# Reading a nanobody interface on an ABM domain, change by change

The target is an ABM domain-containing protein from an Acidobacteriota bacterium, and the binder is a nanobody, a single antibody domain that grips with three loops called CDR1, CDR2 and CDR3. Here are the two chains.

Target: MTAVIALVWMFDVRPDMTHDFERFYGADGDWTALSRRSRSFLGSSFLKDIASSSRYLLVEYWGEMVVYEKHVASFEKAIEALQRERDRFVLRMDAVGVFNALDTPDRKGPTWSRRGG

Starting binder: EVQLVESGGGLVQPGGSLRLSCAASGVTSSNYAMGWFRQAPGKGREFVATHDRSGGLFRTNYADSVKGRFTISRDNAGNSVYLQMNSLRAEDTAVYYCLFHDGGFSRRAEDYDYWGQGTQVTVSS

Backbone model:
């Protein structure tokens, strides 16, 4: 079984642009649409800080780091354009790190929920 | 511990050009921002430009006041950053500080823990 990796970012977002930021990384957003071009993209957890209405954490799940790196290289110009759009909303963006996604007990929530048809 | 060495400041006439350099040592992360803030006499620190490599992606950010005139770049090794300043104006006169942030870019001065000692840029006829 190949280990799933998680790429984690933290953002401080301009308070008057949080709606645009949430759309950008949301399920129908342009960033998510580009990530979905790769079969190794396994989804994301997009989290808003309870204590701060302008702070977010993004966790993207990928099957392999090398495939993520090839995805970035293959779509470099498109990613650069999306980054320029995203950066208009953002005061601070940190790459928190890259992690192995370890097995955990049953998970219930948006990431693991399935809807009937 | 990150250490920053900057150079390239000086006196120049309006419309002239200068190139600032900053070399970083002690860098242990592949995801960091380097760039420039400036401080004019009696003013607060103002964001100028950053170049960062976050999540394997390169990007640049500029203050609106310098877009089209200033270009930030990084060398092949990635540990030095340069600011090419063209079409300089009197209002560009300031001390320019090189900065480093582990993890990515920020437009806020308080988010940067590592700062150079500054290099004076003076634009005067």
């Amino acid at each position: 079984m190949t280990a799933v990796i998680a790429l984690v970012w933290m953002f401080d977002v301009r308070p008057d642009m949080t709606h645009d930021f949430e759309r950008f990384y949301g399920a129908d957003g342009d960033w998510t649409a580009l990530s979905r071009r790769s079969r190794s993209f396994l989804g994301s957890s997009f989290l808003k800080d309870i204590a701060s209405s302008s702070r977010y954490l993004l966790v993207e799940y990928w099957g392999e780091m090398v495939v993520y790196e090839k995805h970035v290289a293959s779509f470099e110009k498109a990613i650069e354009a999306l980054q320029r759009e995203r950066d208009r909303f953002v005061l601070r963006m940190d790459a928190v790190g890259v992690f192995n996604a370890l097995d955990t007990p049953d998970r219930k929530g948006p990431t693991w929920s399935r809807r009937g048809g | 511990e990150v250490q920053l060495v900057e150079s390239g400041g000086g006196l120049v006439q309006p419309g002239g050009s200068l190139r600032l350099s900053c070399a970083a040592s002690g860098v242990t992360s592949s995801n960091y921002a380097m760039g420039w803030f400036r401080q004019a006499p009696g003013k607060g620190r103002e964001f100028v430009a950053t170049h960062d490599r976050s999540g394997g992606l390169f990007r640049t950010n500029y203050a609106d006041s310098v877009k089209g005139r200033f270009t930030i770049s990084r060398d092949n090794a990635g540990n030095s950053v340069y600011l090419q300043m063209n079409s300089l104006r009197a209002e560009d006169t300031a001390v320019y500080y090189c900065l480093f942030h582990d993890g990515g870019f920020s437009r806020r001065a308080e988010d940067y823990d590592y700062w150079g000692q500054g290099t004076q840029v003076t634009v005067s006829s």

Residues are numbered sequentially along each chain, so the binder's numbers do not follow an antibody scheme. Nothing here was measured: the structures, and every verdict on binding, come from a structure prediction model judging its own interfaces.

## The site

In the starting design, the binder's CDR3 lies along a target strand that runs through Leu91, Arg92, Met93, Asp94 and Ala95. Binder residues Gly103, Phe105 and Arg107 pair backbone to backbone with target residues Ala95, Met93 and Leu91. Further along CDR3, binder Arg108 forms a salt bridge with target Asp12, and binder Asp111 forms one with target Arg92.

CDR2 covers a neighbouring area. Binder Leu57 packs against Val72, Ile79 and Gln83 on the target's helices, and binder Arg59 forms a salt bridge with target Asp87. From CDR1, binder Asn31 rests on target Ala95. Each round below changes the best design so far and is judged against it.

## CDR2 and the strand-pairing part of CDR3

Round 1 makes three changes: Gly56 to Leu in CDR2, and His101 to Asn and Gly103 to Asn in CDR3. The result is predicted to bind far more weakly, and the starting design stays in place. Before the changes, His101 hydrogen-bonds to target Asp94, Gly103 pairs with the backbone of Ala95, and Gly56 has no lasting contact. Afterwards the model cannot settle on a placement for these residues, so there are no new contacts to interpret. Side chains added where glycine had none may disturb the fit, but the round cannot say which change does the harm.

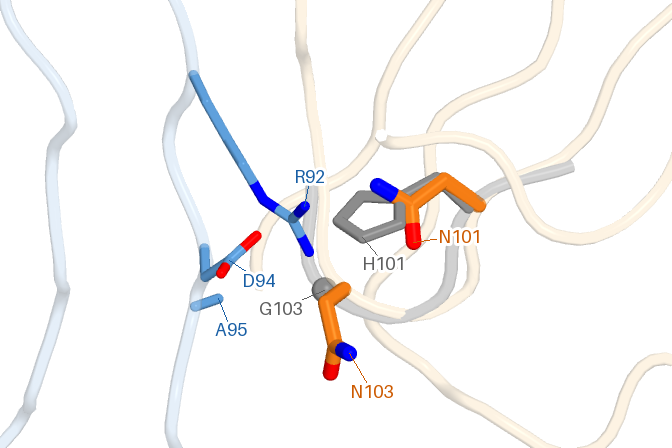
Binder changes Gly103 to Asn and His101 to Asn near target Arg92, Asp94 and Ala95, with the old side chains gray, the new ones orange and the target's residues blue. These views use one predicted model apiece and draw its polar contacts as dashes; the text counts only contacts that most of the models share.

Round 2 pairs Gly55 to Tyr in CDR2 with Phe105 to Tyr in CDR3. This version is predicted to bind more tightly and becomes the best design so far. Gly55 offers only a backbone hydrogen bond to target Tyr68. Tyr55 instead packs against Leu7, Val8, Trp9, Ala95, Gly97 and Val98, while its side chain hydrogen-bonds to the backbone of Val8, Val96 and Gly97. Tyr105 keeps the backbone pairing and the packing on Met93, and adds a hydrogen bond to Asp87. Tyrosine probably suits both places because it is aromatic and polar at once. The two changes arrive together, so neither earns the credit alone.

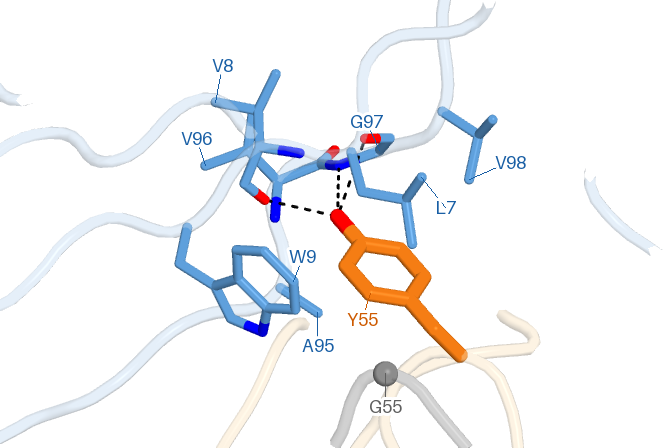
Binder change Gly55 to Tyr among target Leu7, Val8, Trp9, Ala95, Val96, Gly97 and Val98.

Round 3 changes Asn31 to Glu in CDR1, and Tyr55 to Val and Phe58 to Tyr in CDR2. It is inferior by the score, and none of the three is kept. Val55 still packs on target Leu7 and Trp9, and now on Tyr68, but the side-chain hydrogen bonds of Tyr55 are gone. Glu31 makes only slight contact with Ala95, where Asn31 had packed. Position 58 has little to lose, since Phe58 only grazes target Gln83 and Tyr58 has no steady partner. Valine's lack of a polar group is a plausible part of the cost, though the changes are not separated.

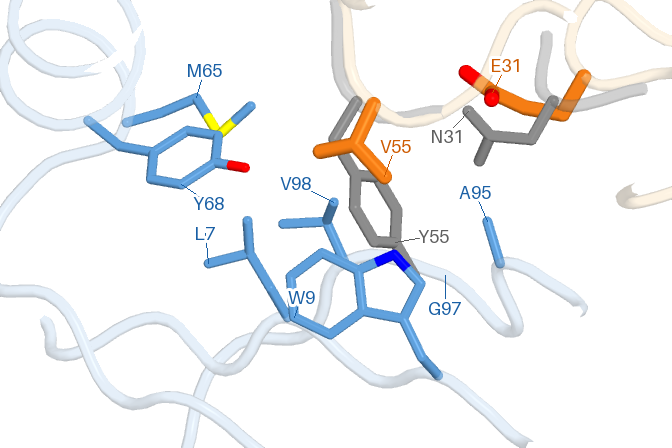
Binder changes Tyr55 to Val and Asn31 to Glu near target Leu7, Trp9, Met65, Tyr68, Ala95, Gly97 and Val98.

## Along CDR3

Round 4 makes a single change, Ser106 to Asp. It is predicted to destabilize the complex severely, so Ser106 remains. The serine side chain hydrogen-bonds to the backbone of target Leu91 and packs on Arg92. With aspartate, the model finds no reliable placement. Charge alone would suggest an attraction to Arg92, so the likelier inference is that this spot needs a side chain as small as serine's.

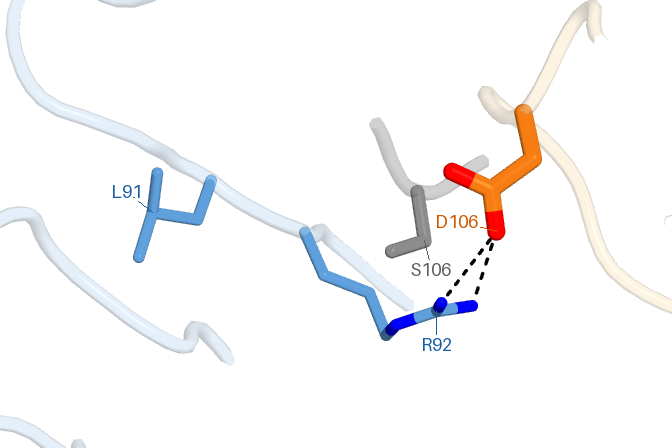
Binder change Ser106 to Asp beside target Leu91 and Arg92.

Round 5 changes two neighbours, Gly104 to Asn and Tyr105 to Ile. The pair is far inferior by the score and is set aside. Gly104 sits close to target Met93 and Asp94 with little real contact, whereas Tyr105 hydrogen-bonds to Asp87, packs on Met93 and pairs with its backbone. Neither new residue is placed with any certainty. Isoleucine has no polar group to replace the bond to Asp87, which may be part of the problem, but Asn104 could contribute as well.

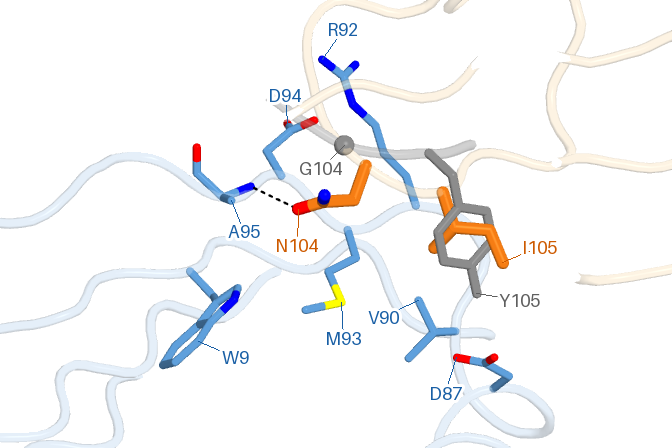
Binder changes Tyr105 to Ile and Gly104 to Asn near target Trp9, Asp87, Val90, Arg92, Met93, Asp94 and Ala95.

Round 6 combines Tyr105 to Trp with Arg107 to Asn. It is predicted to bind much more weakly, and the best design so far is unchanged. Trp105 keeps the backbone pairing with target Met93 and packs on Asp87 and Val90, but it loses the hydrogen bond to Asp87 and the packing on Met93. Asn107 keeps its backbone pairing with Leu91 and takes a positive charge away from nearby Arg14. The lost hydrogen bond may matter, yet the visible contacts do not account for so large a fall.

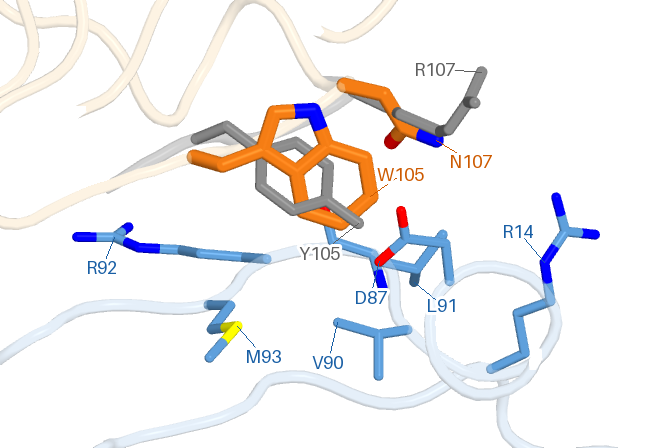
Binder changes Tyr105 to Trp and Arg107 to Asn near target Arg14, Asp87, Val90, Leu91, Arg92 and Met93.

Round 7 changes Tyr55 to His in CDR2, together with Gly103 to Leu and Arg108 to Ser in CDR3. The complex is predicted to be strongly destabilized, and all three are dropped. At stake are Tyr55's broad packing and hydrogen bonds, Gly103's backbone pairing with target Ala95, and Arg108's salt bridge with Asp12. The model gives no dependable position for any replacement. Serine carries no charge and so cannot rebuild the salt bridge, but how the loss divides among the three is unknown.

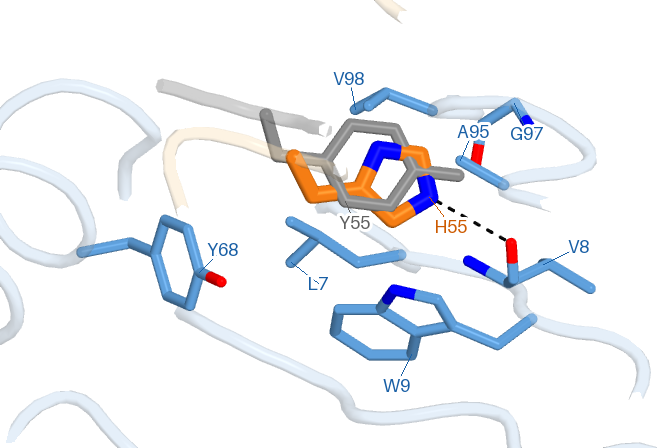
Binder change Tyr55 to His near target Leu7, Val8, Trp9, Tyr68, Ala95, Gly97 and Val98.

Round 8 makes one change, Arg107 to Tyr. It is superior by the score and is carried forward. Arg107 pairs with the backbone of target Leu91 while holding its positive charge near that of Arg14. Tyr107 keeps the pairing and also packs on Leu91. An uncharged aromatic side chain plausibly suits this place better, since it avoids the repulsion and offers Leu91 a nonpolar surface. Because the change stands alone, the predicted gain belongs to it.

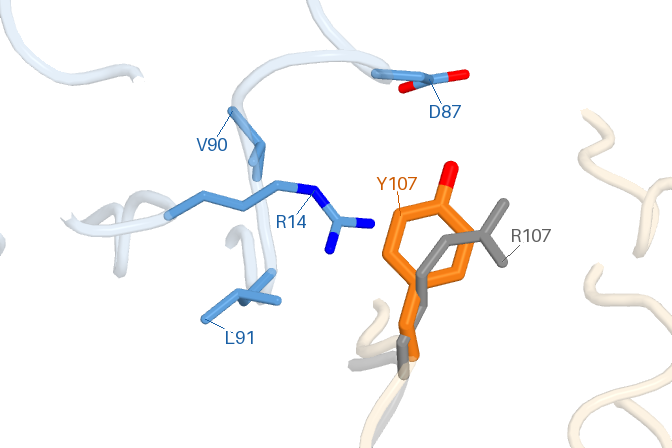
Binder change Arg107 to Tyr near target Arg14, Asp87, Val90 and Leu91.

## CDR2 over the target's strands

Round 9 changes Ser54 to Leu and Tyr55 to Asn. The pair is predicted to bind more weakly and is not kept. Leu54 does gain contact, packing on target Trp9, Met93 and Ala95, which Ser54 only grazes. Asn55 still packs on Leu7, Trp9, Ala95 and Val98, and its backbone hydrogen-bonds to Tyr68. It lacks the side-chain hydrogen bonds that Tyr55 makes to the backbone of Val8, Val96 and Gly97, and this loss may outweigh what leucine adds.

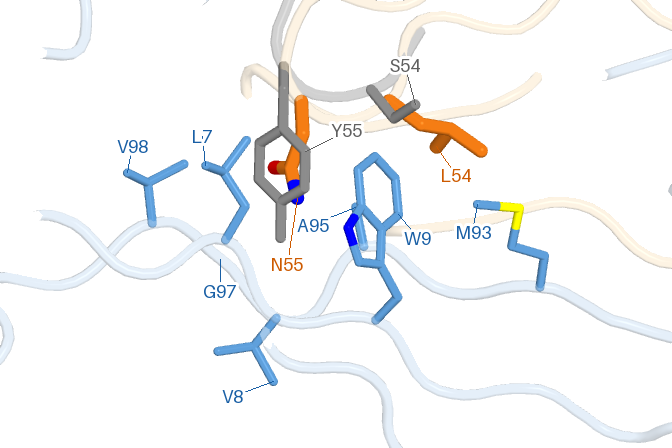
Binder changes Tyr55 to Asn and Ser54 to Leu near target Leu7, Val8, Trp9, Met93, Ala95, Gly97 and Val98.

Round 10 changes Asp52 to Ser and Phe58 to Tyr. This pair is predicted to bind more tightly, and both join the best design so far. Their own contacts explain little: Asp52 only brushes target Met93, Phe58 only brushes Gln83, and neither replacement has a steady partner. Elsewhere, binder Asn61 now hydrogen-bonds to Asp87, while Arg59 packs on Arg84 despite their like charges. Removing a negative charge near nonpolar Met93 could help, but that is a tentative reading.

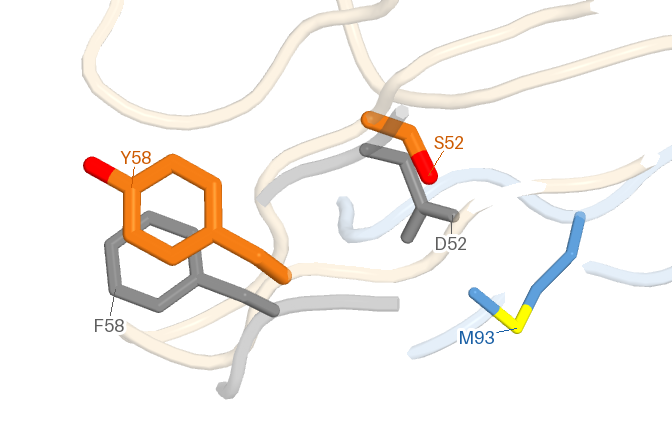
Binder changes Phe58 to Tyr and Asp52 to Ser near target Met93.

Round 11 changes Tyr55 to Asn and His101 to Asn. By the score it is level with the best design so far, and it is not carried forward. This time the side chain of Asn55 hydrogen-bonds to the backbone of target Val8 and Gly97, and its own backbone bonds to Tyr68. Asn101 loses the hydrogen bond that His101 makes to Asp94. Binder Leu57 now also packs on Trp9 and Trp31. Asparagine's polar side chain seems able to stand in for part of what tyrosine does, with gains and losses roughly cancelling.

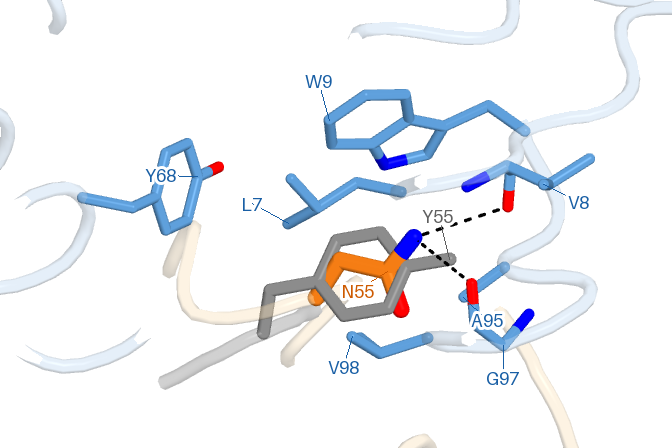
Binder change Tyr55 to Asn near target Leu7, Val8, Trp9, Tyr68, Ala95, Gly97 and Val98.

Round 12 makes those same two changes, Tyr55 to Asn and His101 to Asn, and adds Ser54 to Leu. The trio is predicted to stabilize the complex, and all three are carried forward. Leu54 packs on target Met93 and Ala95, and its backbone hydrogen-bonds to Trp9. Asn55 again bonds through its side chain to the backbone of Val8 and Gly97, and Leu57 again reaches Trp9 and Trp31. Since round 11 lacks only Leu54, the comparison points to leucine's nonpolar side chain as the useful addition in this setting. Round 9 shows that it does not help in every setting.

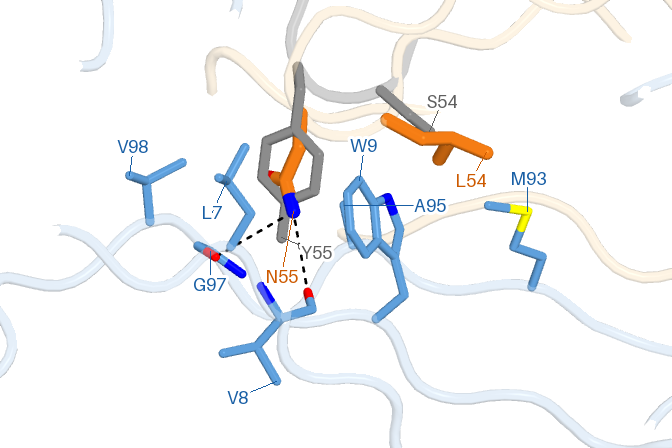
Binder changes Tyr55 to Asn and Ser54 to Leu near target Leu7, Val8, Trp9, Met93, Ala95, Gly97 and Val98.

## Positions 104 and 105, with Leu54 opposite

Round 13 tests Gly104 to Glu alone. It is predicted to bind far more weakly, so glycine stays. Gly104 makes a backbone hydrogen bond to target Asp94. Glu104 forms a salt bridge with Arg92 instead, but binder Asp111 loses its own salt bridge with that same arginine, and Arg108 no longer packs on Asp12. The new acid probably competes with Asp111 for one positive partner, so a salt bridge gained is not a net gain.

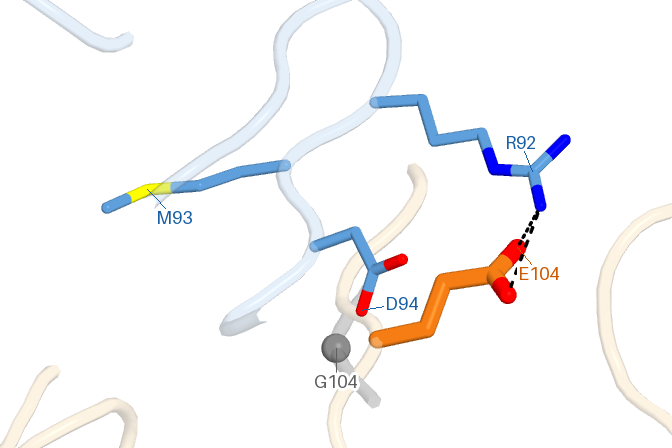
Binder change Gly104 to Glu near target Arg92, Met93 and Asp94.

Round 14 changes Leu54 to Asp and Tyr105 to Phe. It is inferior by the score, and both original residues remain. Asp54 hydrogen-bonds to target Trp9 and packs on Trp9 and Ala95, but leaves Met93. Phe105 keeps its pairing and packing with Met93 and loses the hydrogen bond to Asp87. Leu57 also loses Trp9 and Trp31. Phenylalanine has no polar group to offer Asp87, which may explain part of the drop; the share due to Asp54 is not isolated.

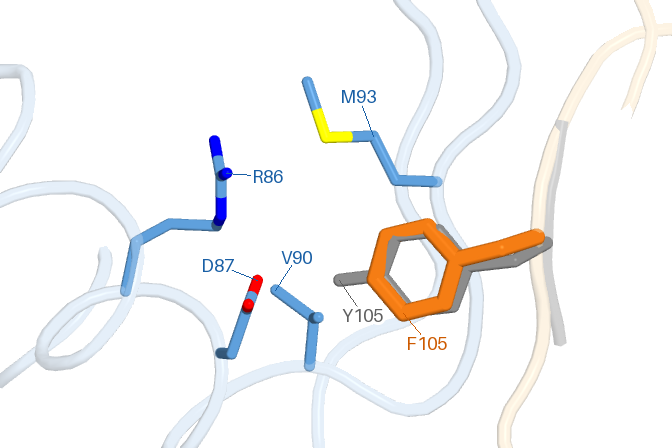
Binder change Tyr105 to Phe near target Arg86, Asp87, Val90 and Met93.

Round 15 returns to position 104 with Gly104 to Phe. The score barely distinguishes it from the best design so far, which keeps its glycine. Phe104 packs on target Arg92 and Asp94 but gives up the backbone hydrogen bond to Asp94. Binder Arg53 gains a salt bridge with Glu69, while Asn61 loses its hydrogen bond to Asp87. Size alone is evidently tolerated here, which suggests that the charge of Glu104 was the trouble in round 13.

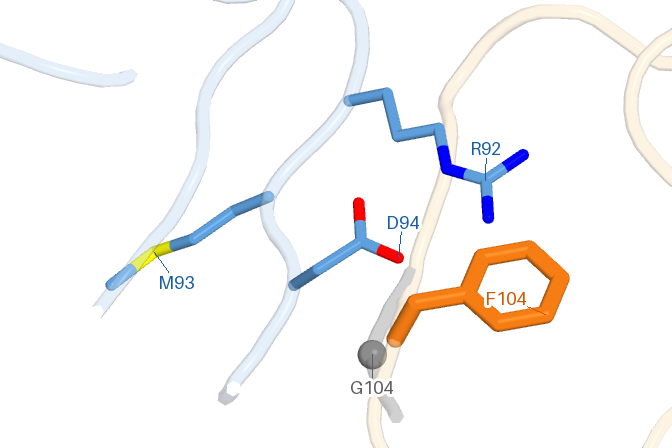
Binder change Gly104 to Phe near target Arg92, Met93 and Asp94.

## Leu57, Ser106 and the outer turns

Round 16 changes Leu57 to Phe in CDR2 and Ser106 to Pro in CDR3. It is predicted to bind much more weakly and is rejected. The whole binder shifts to a different pose. Phe57 leaves target Trp31 and Val72 and packs on Leu7, Val8, Trp9, Ala95, Gly97 and Val98. Pro106 packs on Glu69, without serine's hydrogen bond to the backbone of Leu91. Proline's side chain cannot make such a bond, a likely handicap, but either change might have moved the binder.

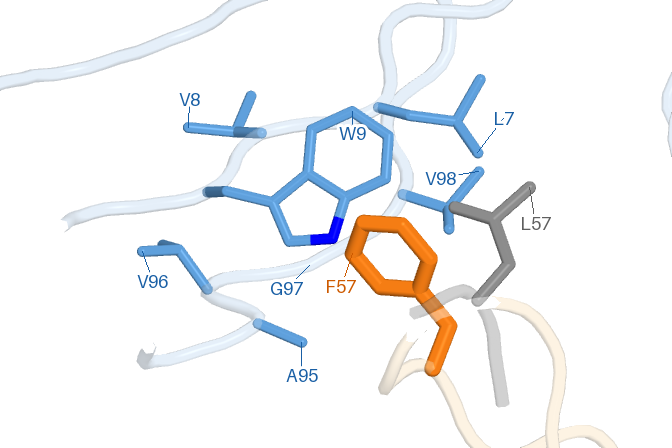
Binder change Leu57 to Phe, with the old binder laid onto the new pose, near target Leu7, Val8, Trp9, Ala95, Val96, Gly97 and Val98.

Round 17 takes the same positions, with Leu57 to Asp and Ser106 to Phe. The complex is again predicted to be greatly destabilized, and neither change is kept. Leu57 had packed on target Trp9, Trp31 and Val72, and Ser106 had served Leu91 and Arg92. No trustworthy placement emerges for the new residues. A charged aspartate is a poor match for such nonpolar neighbours, though Phe106 may do equal damage.

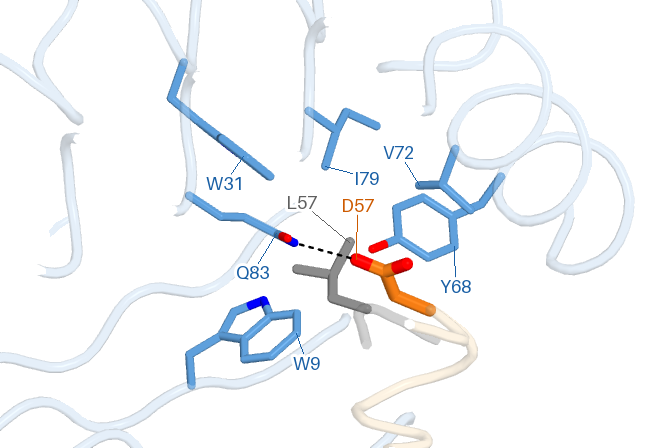
Binder change Leu57 to Asp near target Trp9, Trp31, Tyr68, Val72, Ile79 and Gln83.

Round 18 changes Asn31 to Leu in CDR1 and Gly56 to Trp in CDR2. It is far inferior by the score, and the best design so far stands. Leu31 only skims target Ala95, Val96 and Gly97, where Asn31 packs on Ala95. Trp56, by contrast, gains plenty: it packs on Met65, Glu69 and Val98 and hydrogen-bonds to Glu69. These contacts do not explain the large drop, a reminder that added contact need not mean better predicted binding.

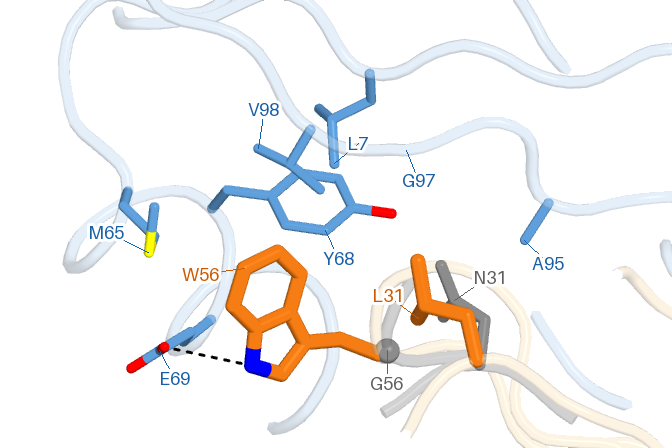
Binder changes Gly56 to Trp and Asn31 to Leu near target Leu7, Met65, Tyr68, Glu69, Ala95, Gly97 and Val98.

## The best design overall

The best design overall is the one from round 12, and it is predicted to bind far more tightly than the starting design. It carries Ser52, Leu54, Asn55, Tyr58, Asn101, Tyr105 and Tyr107.

Final binder: EVQLVESGGGLVQPGGSLRLSCAASGVTSSNYAMGWFRQAPGKGREFVATHSRLNGLYRTNYADSVKGRFTISRDNAGNSVYLQMNSLRAEDTAVYYCLFNDGGYSYRAEDYDYWGQGTQVTVSS

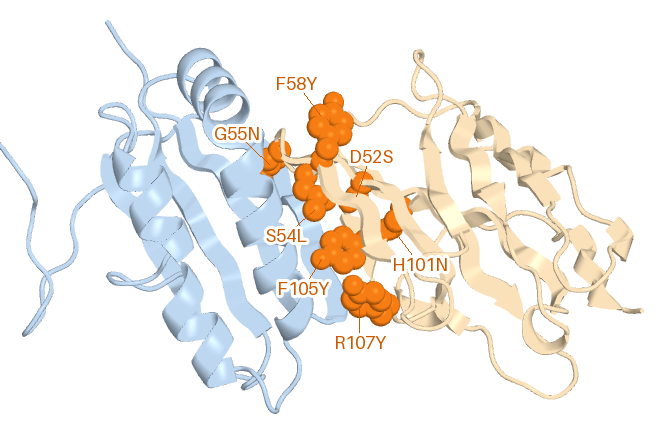
The whole final complex, with the target pale blue, the binder pale orange and the side chains that differ from the start shown as orange spheres.

## What this target wants from a binder

The predictions favor a CDR3 that pairs with the target strand from Leu91 to Ala95. Position 105 favors tyrosine, which packs on Met93 and bonds to Asp87; phenylalanine, tryptophan and isoleucine all accompany losses, though never alone. Position 107 favors tyrosine over arginine, on the evidence of a single change. Position 106 favors serine: aspartate fails by itself, and proline and phenylalanine fail in company. At 104, glycine and phenylalanine score alike, while glutamate is costly. Glycine at 103 and Arg108, with its salt bridge to Asp12, look worth keeping, but they were only changed alongside other residues.

In CDR2, the predictions favor nonpolar side chains facing Trp9, Trp31, Val72, Met93 and Ala95. Leucine serves at 57, and at 54 once its neighbours suit it. Position 55 wants a side chain that can hydrogen-bond to the backbone of Val8 and Gly97, which both tyrosine and asparagine can do. Asn31 and Gly56 are best left alone for now, although their replacements were never tested singly.

What to avoid, by these predictions, is a new acid beside Arg92 that competes with Asp111, bulk or charge in place of Ser106, and any trade of a well-matched contact for a merely larger one.